The starting design is a helical minibinder of 77 residues, set against an acyl carrier protein from Rhizobiaceae.

Target sequence: MEISGLPSRDASHQERTPIGNSRAEVAGRVREIIIEQLGVDAALAVDDASIVEDLGADSLELAQIVMMIEDEFDVEIPEEAADAITTVGTAIDFVVASTAKS

Starting binder sequence: SRKKKAIFFIRLLMEEVKDSSPDLYEDLEELKNLVRDGESREVIMEAISRIIERHPDQPETVMNNLRFLQNYLEKFQ

Folding the sequences together gives this model.
Amino acid sequence: MEISGLPSRDASHQERTPIGNSRAEVAGRVREIIIEQLGVDAALAVDDASIVEDLGADSLELAQIVMMIEDEFDVEIPEEAADAITTVGTAIDFVVASTAKS
Amino acid sequence: SRKKKAIFFIRLLMEEVKDSSPDLYEDLEELKNLVRDGESREVIMEAISRIIERHPDQPETVMNNLRFLQNYLEKFQ
Repeated sequence: MEISGLPSRDASHQERTPIGNSRAEVAGRVREIIIEQLGVDAALAVDDASIVEDLGADSLELAQIVMMIEDEFDVEIPEEAADAITTVGTAIDFVVASTAKS
Repeated sequence: SRKKKAIFFIRLLMEEVKDSSPDLYEDLEELKNLVRDGESREVIMEAISRIIERHPDQPETVMNNLRFLQNYLEKFQ
């Protein structure tokens, strides 16, 4: 008797939707920006983490993160909205809301 | 826009160096004006490269910020 199916595969799972507007997809990409720019452990970049207080960003680093997010998602973050981005989760939520409008 | 964000970042960097490096502050103000005035990519890239070359003794954090800005400006269309 031959196995007719392949119940599982070892291939790495890299297929992604080209346009990632779901919150989960936005979250992954935002976390990558924050982790890389701040040099922090990925485990620390949880939604409730304060970018300044918990992750240690200064004003310039926060601006860099905002600028990289704008470039990554082709969105504009006005100054007032940037002031409200205090945690990883609020950054994700802003991007989700902004990309839903386009 | 990338232009407005570049100007914003330059202003923040100017505030960081205002008291410690007045010469860098002035050079950054000139760069900010070139970006605001819509100068060519070539002019802007030459200006940021010259800033980096003229201020080699800045703290590593400042130099990293200048390199971030340089890379951001390079990606302008």

The binder rests helices 1 and 4 on a largely helical patch of the target. From helix 1, Phe9 lies across the target's Leu60, Gln64 and Met67, while Leu12, Leu13 and Glu16 gather around the same leucine. The binder's Arg2 and Lys5 form salt bridges with the target's Asp71 and Glu70, respectively. From helix 4, Asn65, Phe68 and Tyr72 cover the target's Gln64, Met67 and Met68.

Every structure and outcome here comes from prediction, and no binding has been measured. Throughout, substituted residues belong to the binder and the partners they touch belong to the target.

The first trial is N65E+Y72H, both on helix 4, where Asn65 hydrogen-bonds to Gln64 and Tyr72 rests on Met67. Against the starting design, the pair is predicted to leave a poorer binder. No reliable pose emerges, so new contacts cannot be read. Glutamate may be unwelcome on this acidic surface, and histidine offers methionine a smaller ring.

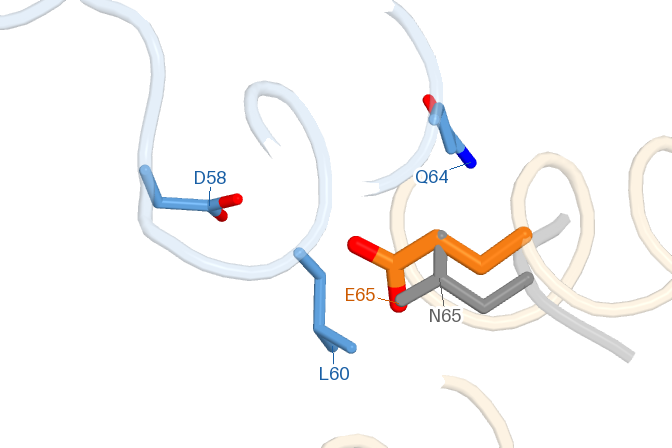
N65E near the target's Asp58, Leu60 and Gln64, with the old side chain gray, the new one orange and target residues blue. Here and below, any dashes link polar atoms that lie close in one sampled model; only those that persist from model to model count as bonds in the text.

F9R+N65K replaces the ring spanning Leu60, Gln64 and Met67, along with the amide bonded to Gln64. This variant is expected to bind much worse, and its placement is uncertain. Even on an acidic target, a positive charge probably pays dearly for shedding water between nonpolar side chains.

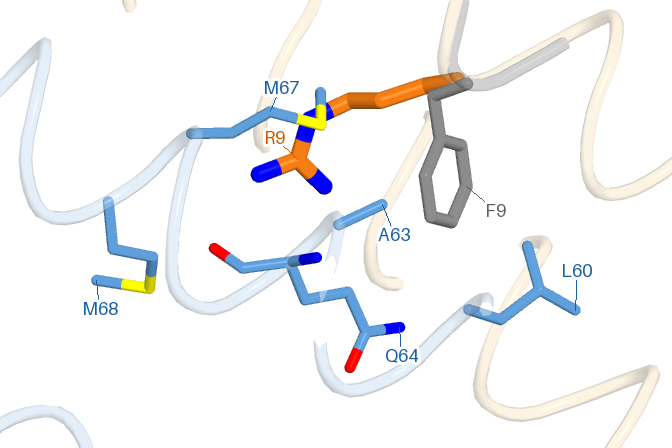
F9R, laid onto the earlier design's pose, with the target's Leu60, Ala63, Gln64, Met67 and Met68.

A6L+F9Y changes that same ring and Ala6, a helix 1 residue with no lasting contact. With these substitutions the modelled complex strengthens, and both carry forward as the running best. Tyr9 keeps all three packing partners and adds a hydrogen bond to Gln64. Leu6 only grazes Met67, which the binder's Lys5 stops touching. The hydroxyl is an appealing explanation, though the two changes are not separated.

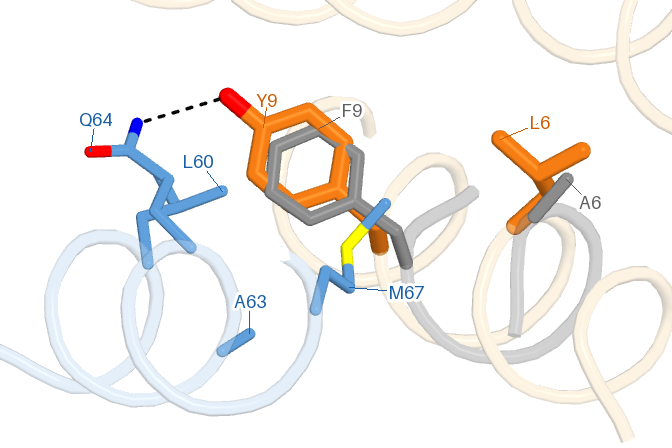
A6L+F9Y beside the target's Leu60, Ala63, Gln64 and Met67.

L12I+E16D alters Leu12, now lying against Ser59 and Leu60, and Glu16, which leans on Leu60. Against the running best, the prediction is a poorer binder. Ile12 loses Ser59, and Asp16 hardly reaches Leu60. Branching nearer the backbone and dropping a methylene probably both loosen the fit.

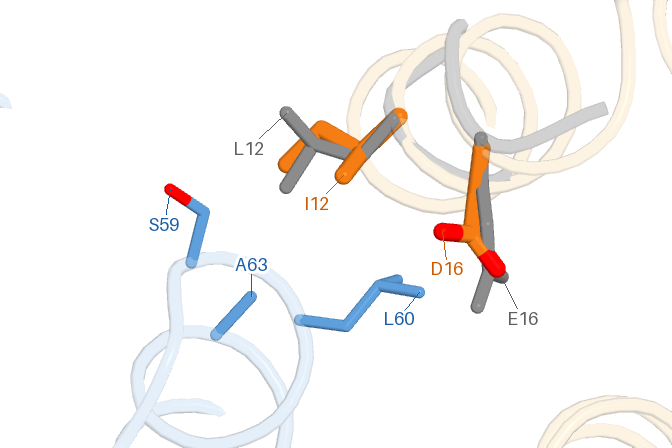
L12I+E16D with the target's Ser59, Leu60 and Ala63.

R2W+E16P replaces the arginine paired with Asp71 and the glutamate against Leu60. The variant is predicted to bind far worse. Neither newcomer holds a contact, so helix 1 loses a grip at each end. Proline, lacking a backbone NH, may also distort the helix.

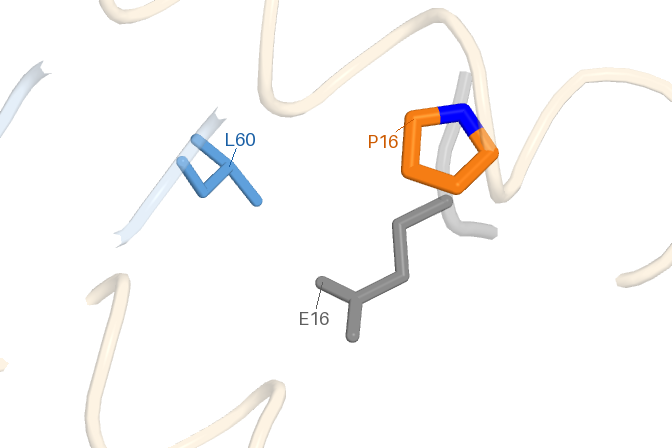
E16P beside the target's Leu60.

Y9F+P56K removes the hydroxyl bonded to Gln64 and changes a loop proline that has no steady partner. The computed complex weakens sharply. Phe9 packs as before without the hydrogen bond, and Lys56 finds no partner. The contacts hardly explain so large a drop; the proline may help shape the binder's loop.

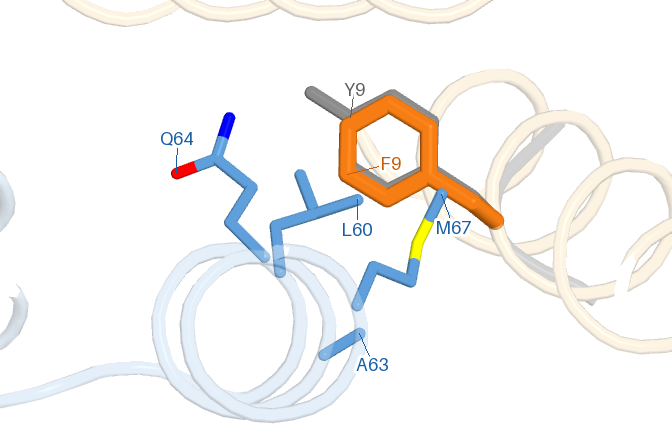
Y9F with the target's Leu60, Ala63, Gln64 and Met67.

S1N+L12R changes the terminal serine, which has a backbone hydrogen bond with Glu76, and the leucine against Ser59 and Leu60. The predicted result is a much poorer binder. Asn1 merely brushes Glu76, while Arg12 stays on Leu60 and hydrogen-bonds to the Ser59 backbone. That bond may not repay the loss of a compact nonpolar side chain.

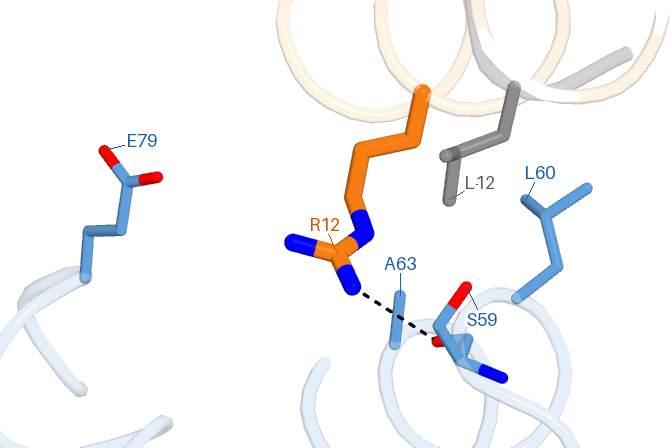
L12R with the target's Ser59, Leu60, Ala63 and Glu79.

Y9F+F68W removes the hydroxyl again and enlarges the ring covering Gln64, Met67 and Met68. This variant is expected to bind about the same, and the running best stays. Both rings keep their packing partners; the binder's Lys5 and Leu6 settle on Met67 while its Glu16 leaves Leu60. Either the bond to Gln64 is dispensable or tryptophan compensates, which casts suspicion on P56K in the earlier drop.

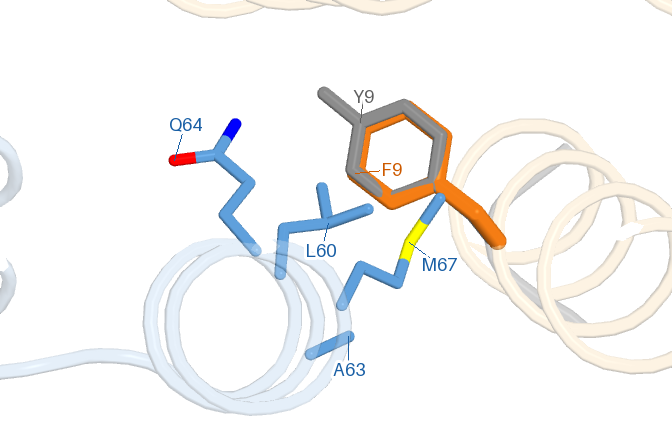
Y9F among the target's Leu60, Ala63, Gln64 and Met67.

K5L+L12R revisits the leucine on Ser59 and Leu60 and replaces Lys5, which touches Val66, pairs with Glu70 and hydrogen-bonds to the Ile77 backbone. The modelled complex weakens greatly. Leu5 packs on Val66, Met67 and Glu70 but can make neither polar link. Arg12 keeps leucine's partners and gains a salt bridge to Asp83, and the binder's Phe8 meets Glu79. These gains apparently cannot replace what lysine and leucine supply.

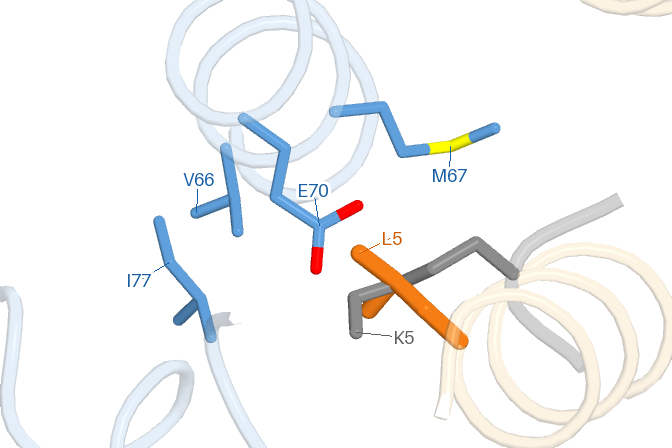
K5L with the target's Val66, Met67, Glu70 and Ile77.

L12A+F68R trims the leucine beside Ser59 and Leu60 and puts a charge in place of the ring over Gln64, Met67 and Met68. The pair is predicted to leave a far poorer binder, with no dependable pose. Both helices give up nonpolar surface at once, which probably undermines docking.

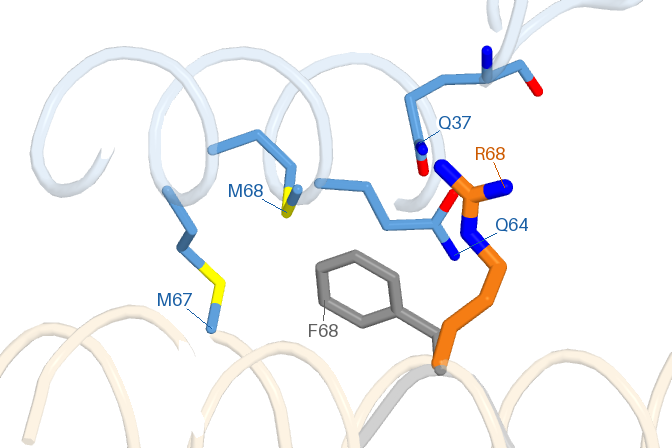
F68R, laid onto the earlier design's pose, with the target's Gln37, Gln64, Met67 and Met68.

L12K+F68Y changes the same two packing residues, this time keeping a ring. Predicted binding is again much worse, and the pose is unresolved. Lysine may suit the Leu60 patch poorly, or a hydroxyl may sit badly among the methionines; the trial cannot distinguish them.

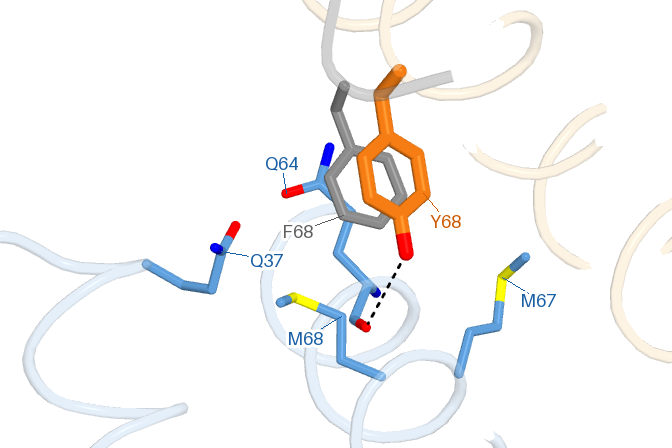
F68Y with the target's Gln37, Gln64, Met67 and Met68.

F68L+F76I exchanges the ring over the methionines and a loop phenylalanine without a stable target contact. The computed complex weakens markedly and has no trustworthy pose. Leucine is nonpolar but may lack the breadth needed here, although Phe76 could also support the binder's fold.

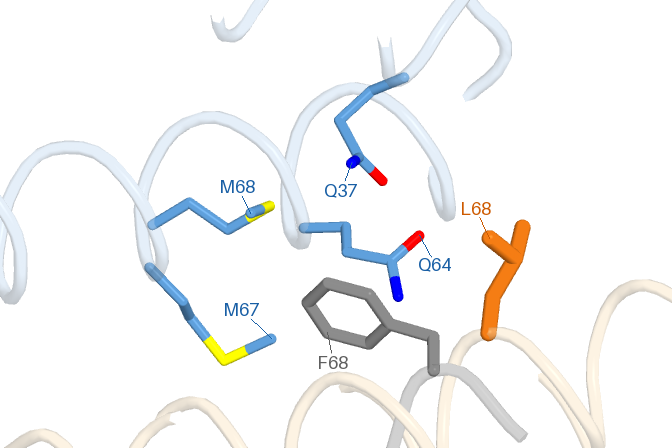
F68L with the target's Gln37, Gln64, Met67 and Met68.

Y72R+F76D replaces the tyrosine on Met67 and the same loop residue. Against the running best, the prediction is a poorer binder. Arg72 keeps Met67 and forms salt bridges with Glu70 and Asp71, but Asp76 lands close to Asp71. Repulsion between the acids, or the loss of two rings, may outweigh the new pairings.

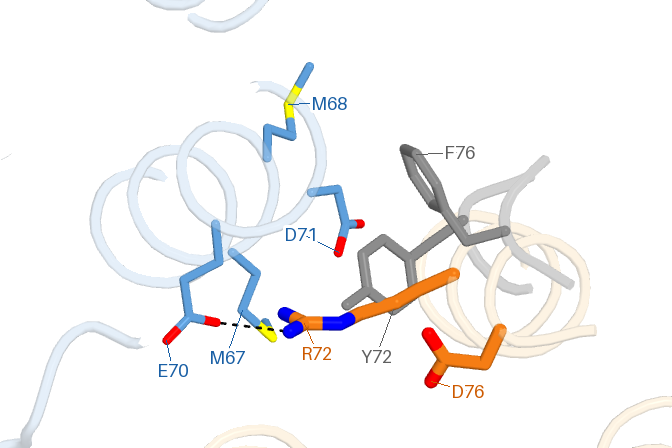
Y72R+F76D with the target's Met67, Met68, Glu70 and Asp71.

N65E+F76Y changes Asn65, now touching Leu60 as well as bonding to Gln64, and the unpartnered Phe76. The variant is expected to bind worse. Tyr76 reaches Asp71, but Glu65 loses the hydrogen bond and sits near Asp58, and the binder's Ser1 releases Glu76. Charge repulsion would fit both trials containing N65E.

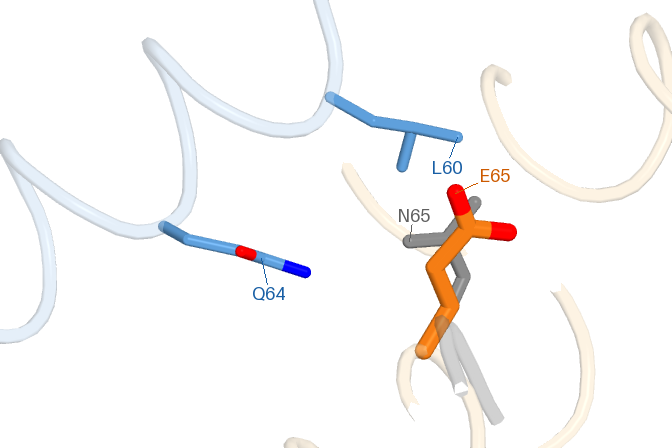
N65E beside the target's Leu60 and Gln64.

L6A+T61K restores alanine where leucine grazes Met67 and replaces Thr61, a helix 4 residue with no regular partner. The modelled complex strengthens greatly, and this becomes the running best. Ala6 holds no contact, while Lys61 forms salt bridges with the target's Asp58 and Glu61. The lysine is the likelier cause, since it engages two acids while leaving the nonpolar core intact, though it is never tested alone.

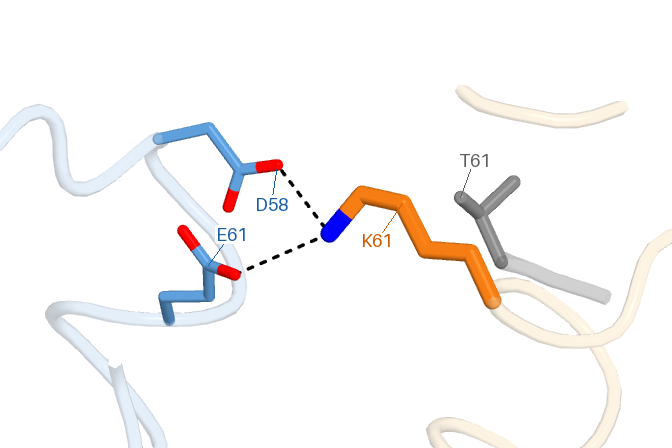
T61K with the target's Asp58 and Glu61.

E16D+F68V shortens the glutamate on Leu60 and the side chain spanning Gln64, Met67 and Met68. Against the new running best, the pair is predicted to leave a much poorer binder. Asp16 still touches Leu60, but Val68 retains only Met68, and the binder's Lys61 loses Asp58. Valine probably leaves a gap that unsettles helix 4.

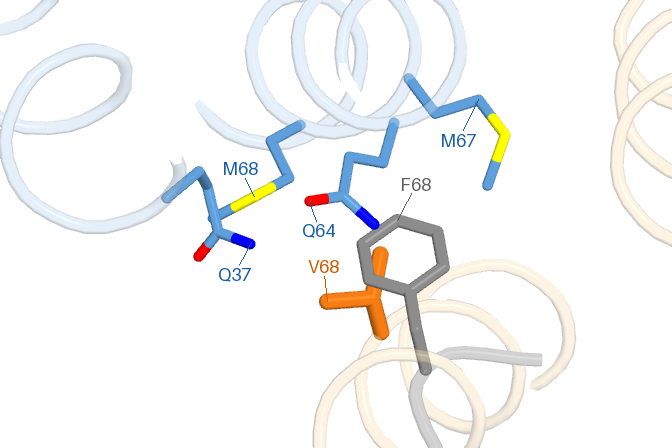
F68V with the target's Gln37, Gln64, Met67 and Met68.

K5R+N71G changes the lysine linked to Glu70 and the Ile77 backbone, plus a helix 4 asparagine with no steady contact. This variant is expected to bind worse. Arg5 preserves both links and adds Met67, while Gly71 has no partner. The contacts do not explain the decline; glycine's flexibility may destabilize the helix.

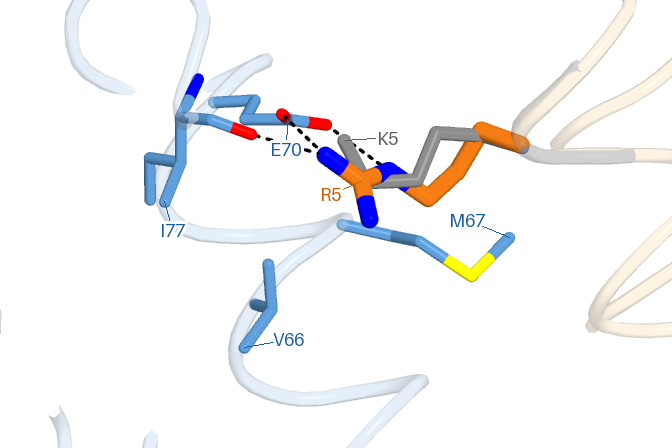
K5R with the target's Val66, Met67, Glu70 and Ile77.

K5A+Y9A strips away that lysine and the ring covering Leu60, Gln64 and Met67. The predicted complex weakens severely, leaving no credible pose. Methyl groups presumably cannot replace either the polar links or the broad packing of helix 1.

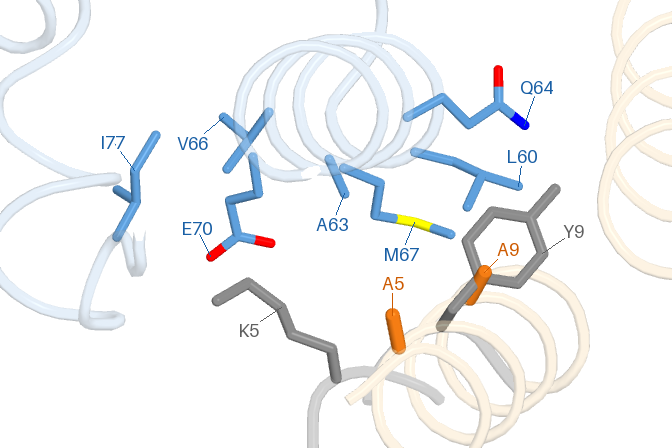
K5A+Y9A with the target's Leu60, Ala63, Gln64, Val66, Met67, Glu70 and Ile77.

The overall best design comes from the L6A+T61K trial. It differs from the start only by F9Y+T61K and is predicted to bind far better, with a confidently modelled interface.

Final binder sequence: SRKKKAIFYIRLLMEEVKDSSPDLYEDLEELKNLVRDGESREVIMEAISRIIERHPDQPEKVMNNLRFLQNYLEKFQ

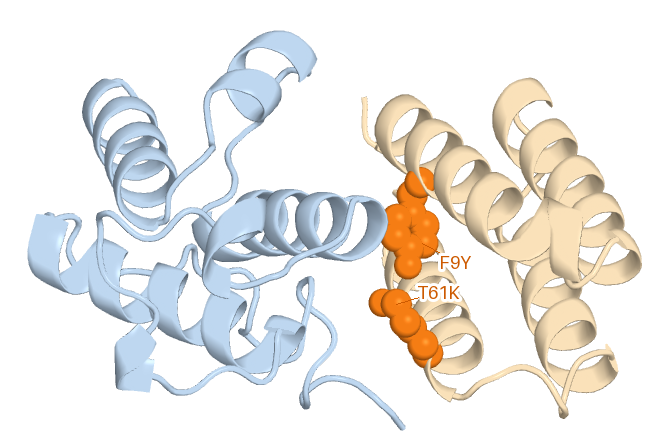
The final complex, with the target pale blue, the binder pale orange and side chains that differ from the start as orange spheres.

The predictions favor a binder that covers the target's Leu60, Gln64, Met67 and Met68 with broad, uncharged side chains. That means an aromatic ring at binder position 9, where tyrosine can also bond to Gln64, and phenylalanine or perhaps tryptophan at 68. Leucines at 12 and 13 and the long glutamate at 16 enclose the target's Leu60, while the binder's Asn65 bonds to Gln64 and its Tyr72 covers Met67.

Around this core, the predictions favor positive binder residues facing the target's acids: Arg2 toward Asp71, Lys5 toward Glu70 and Lys61 toward Asp58 and Glu61. Since substitutions always come in pairs, the warnings are inferences: avoid charges or small side chains at binder positions 9, 12 and 68, acids at 65 and 76, and proline or glycine within the contacting helices.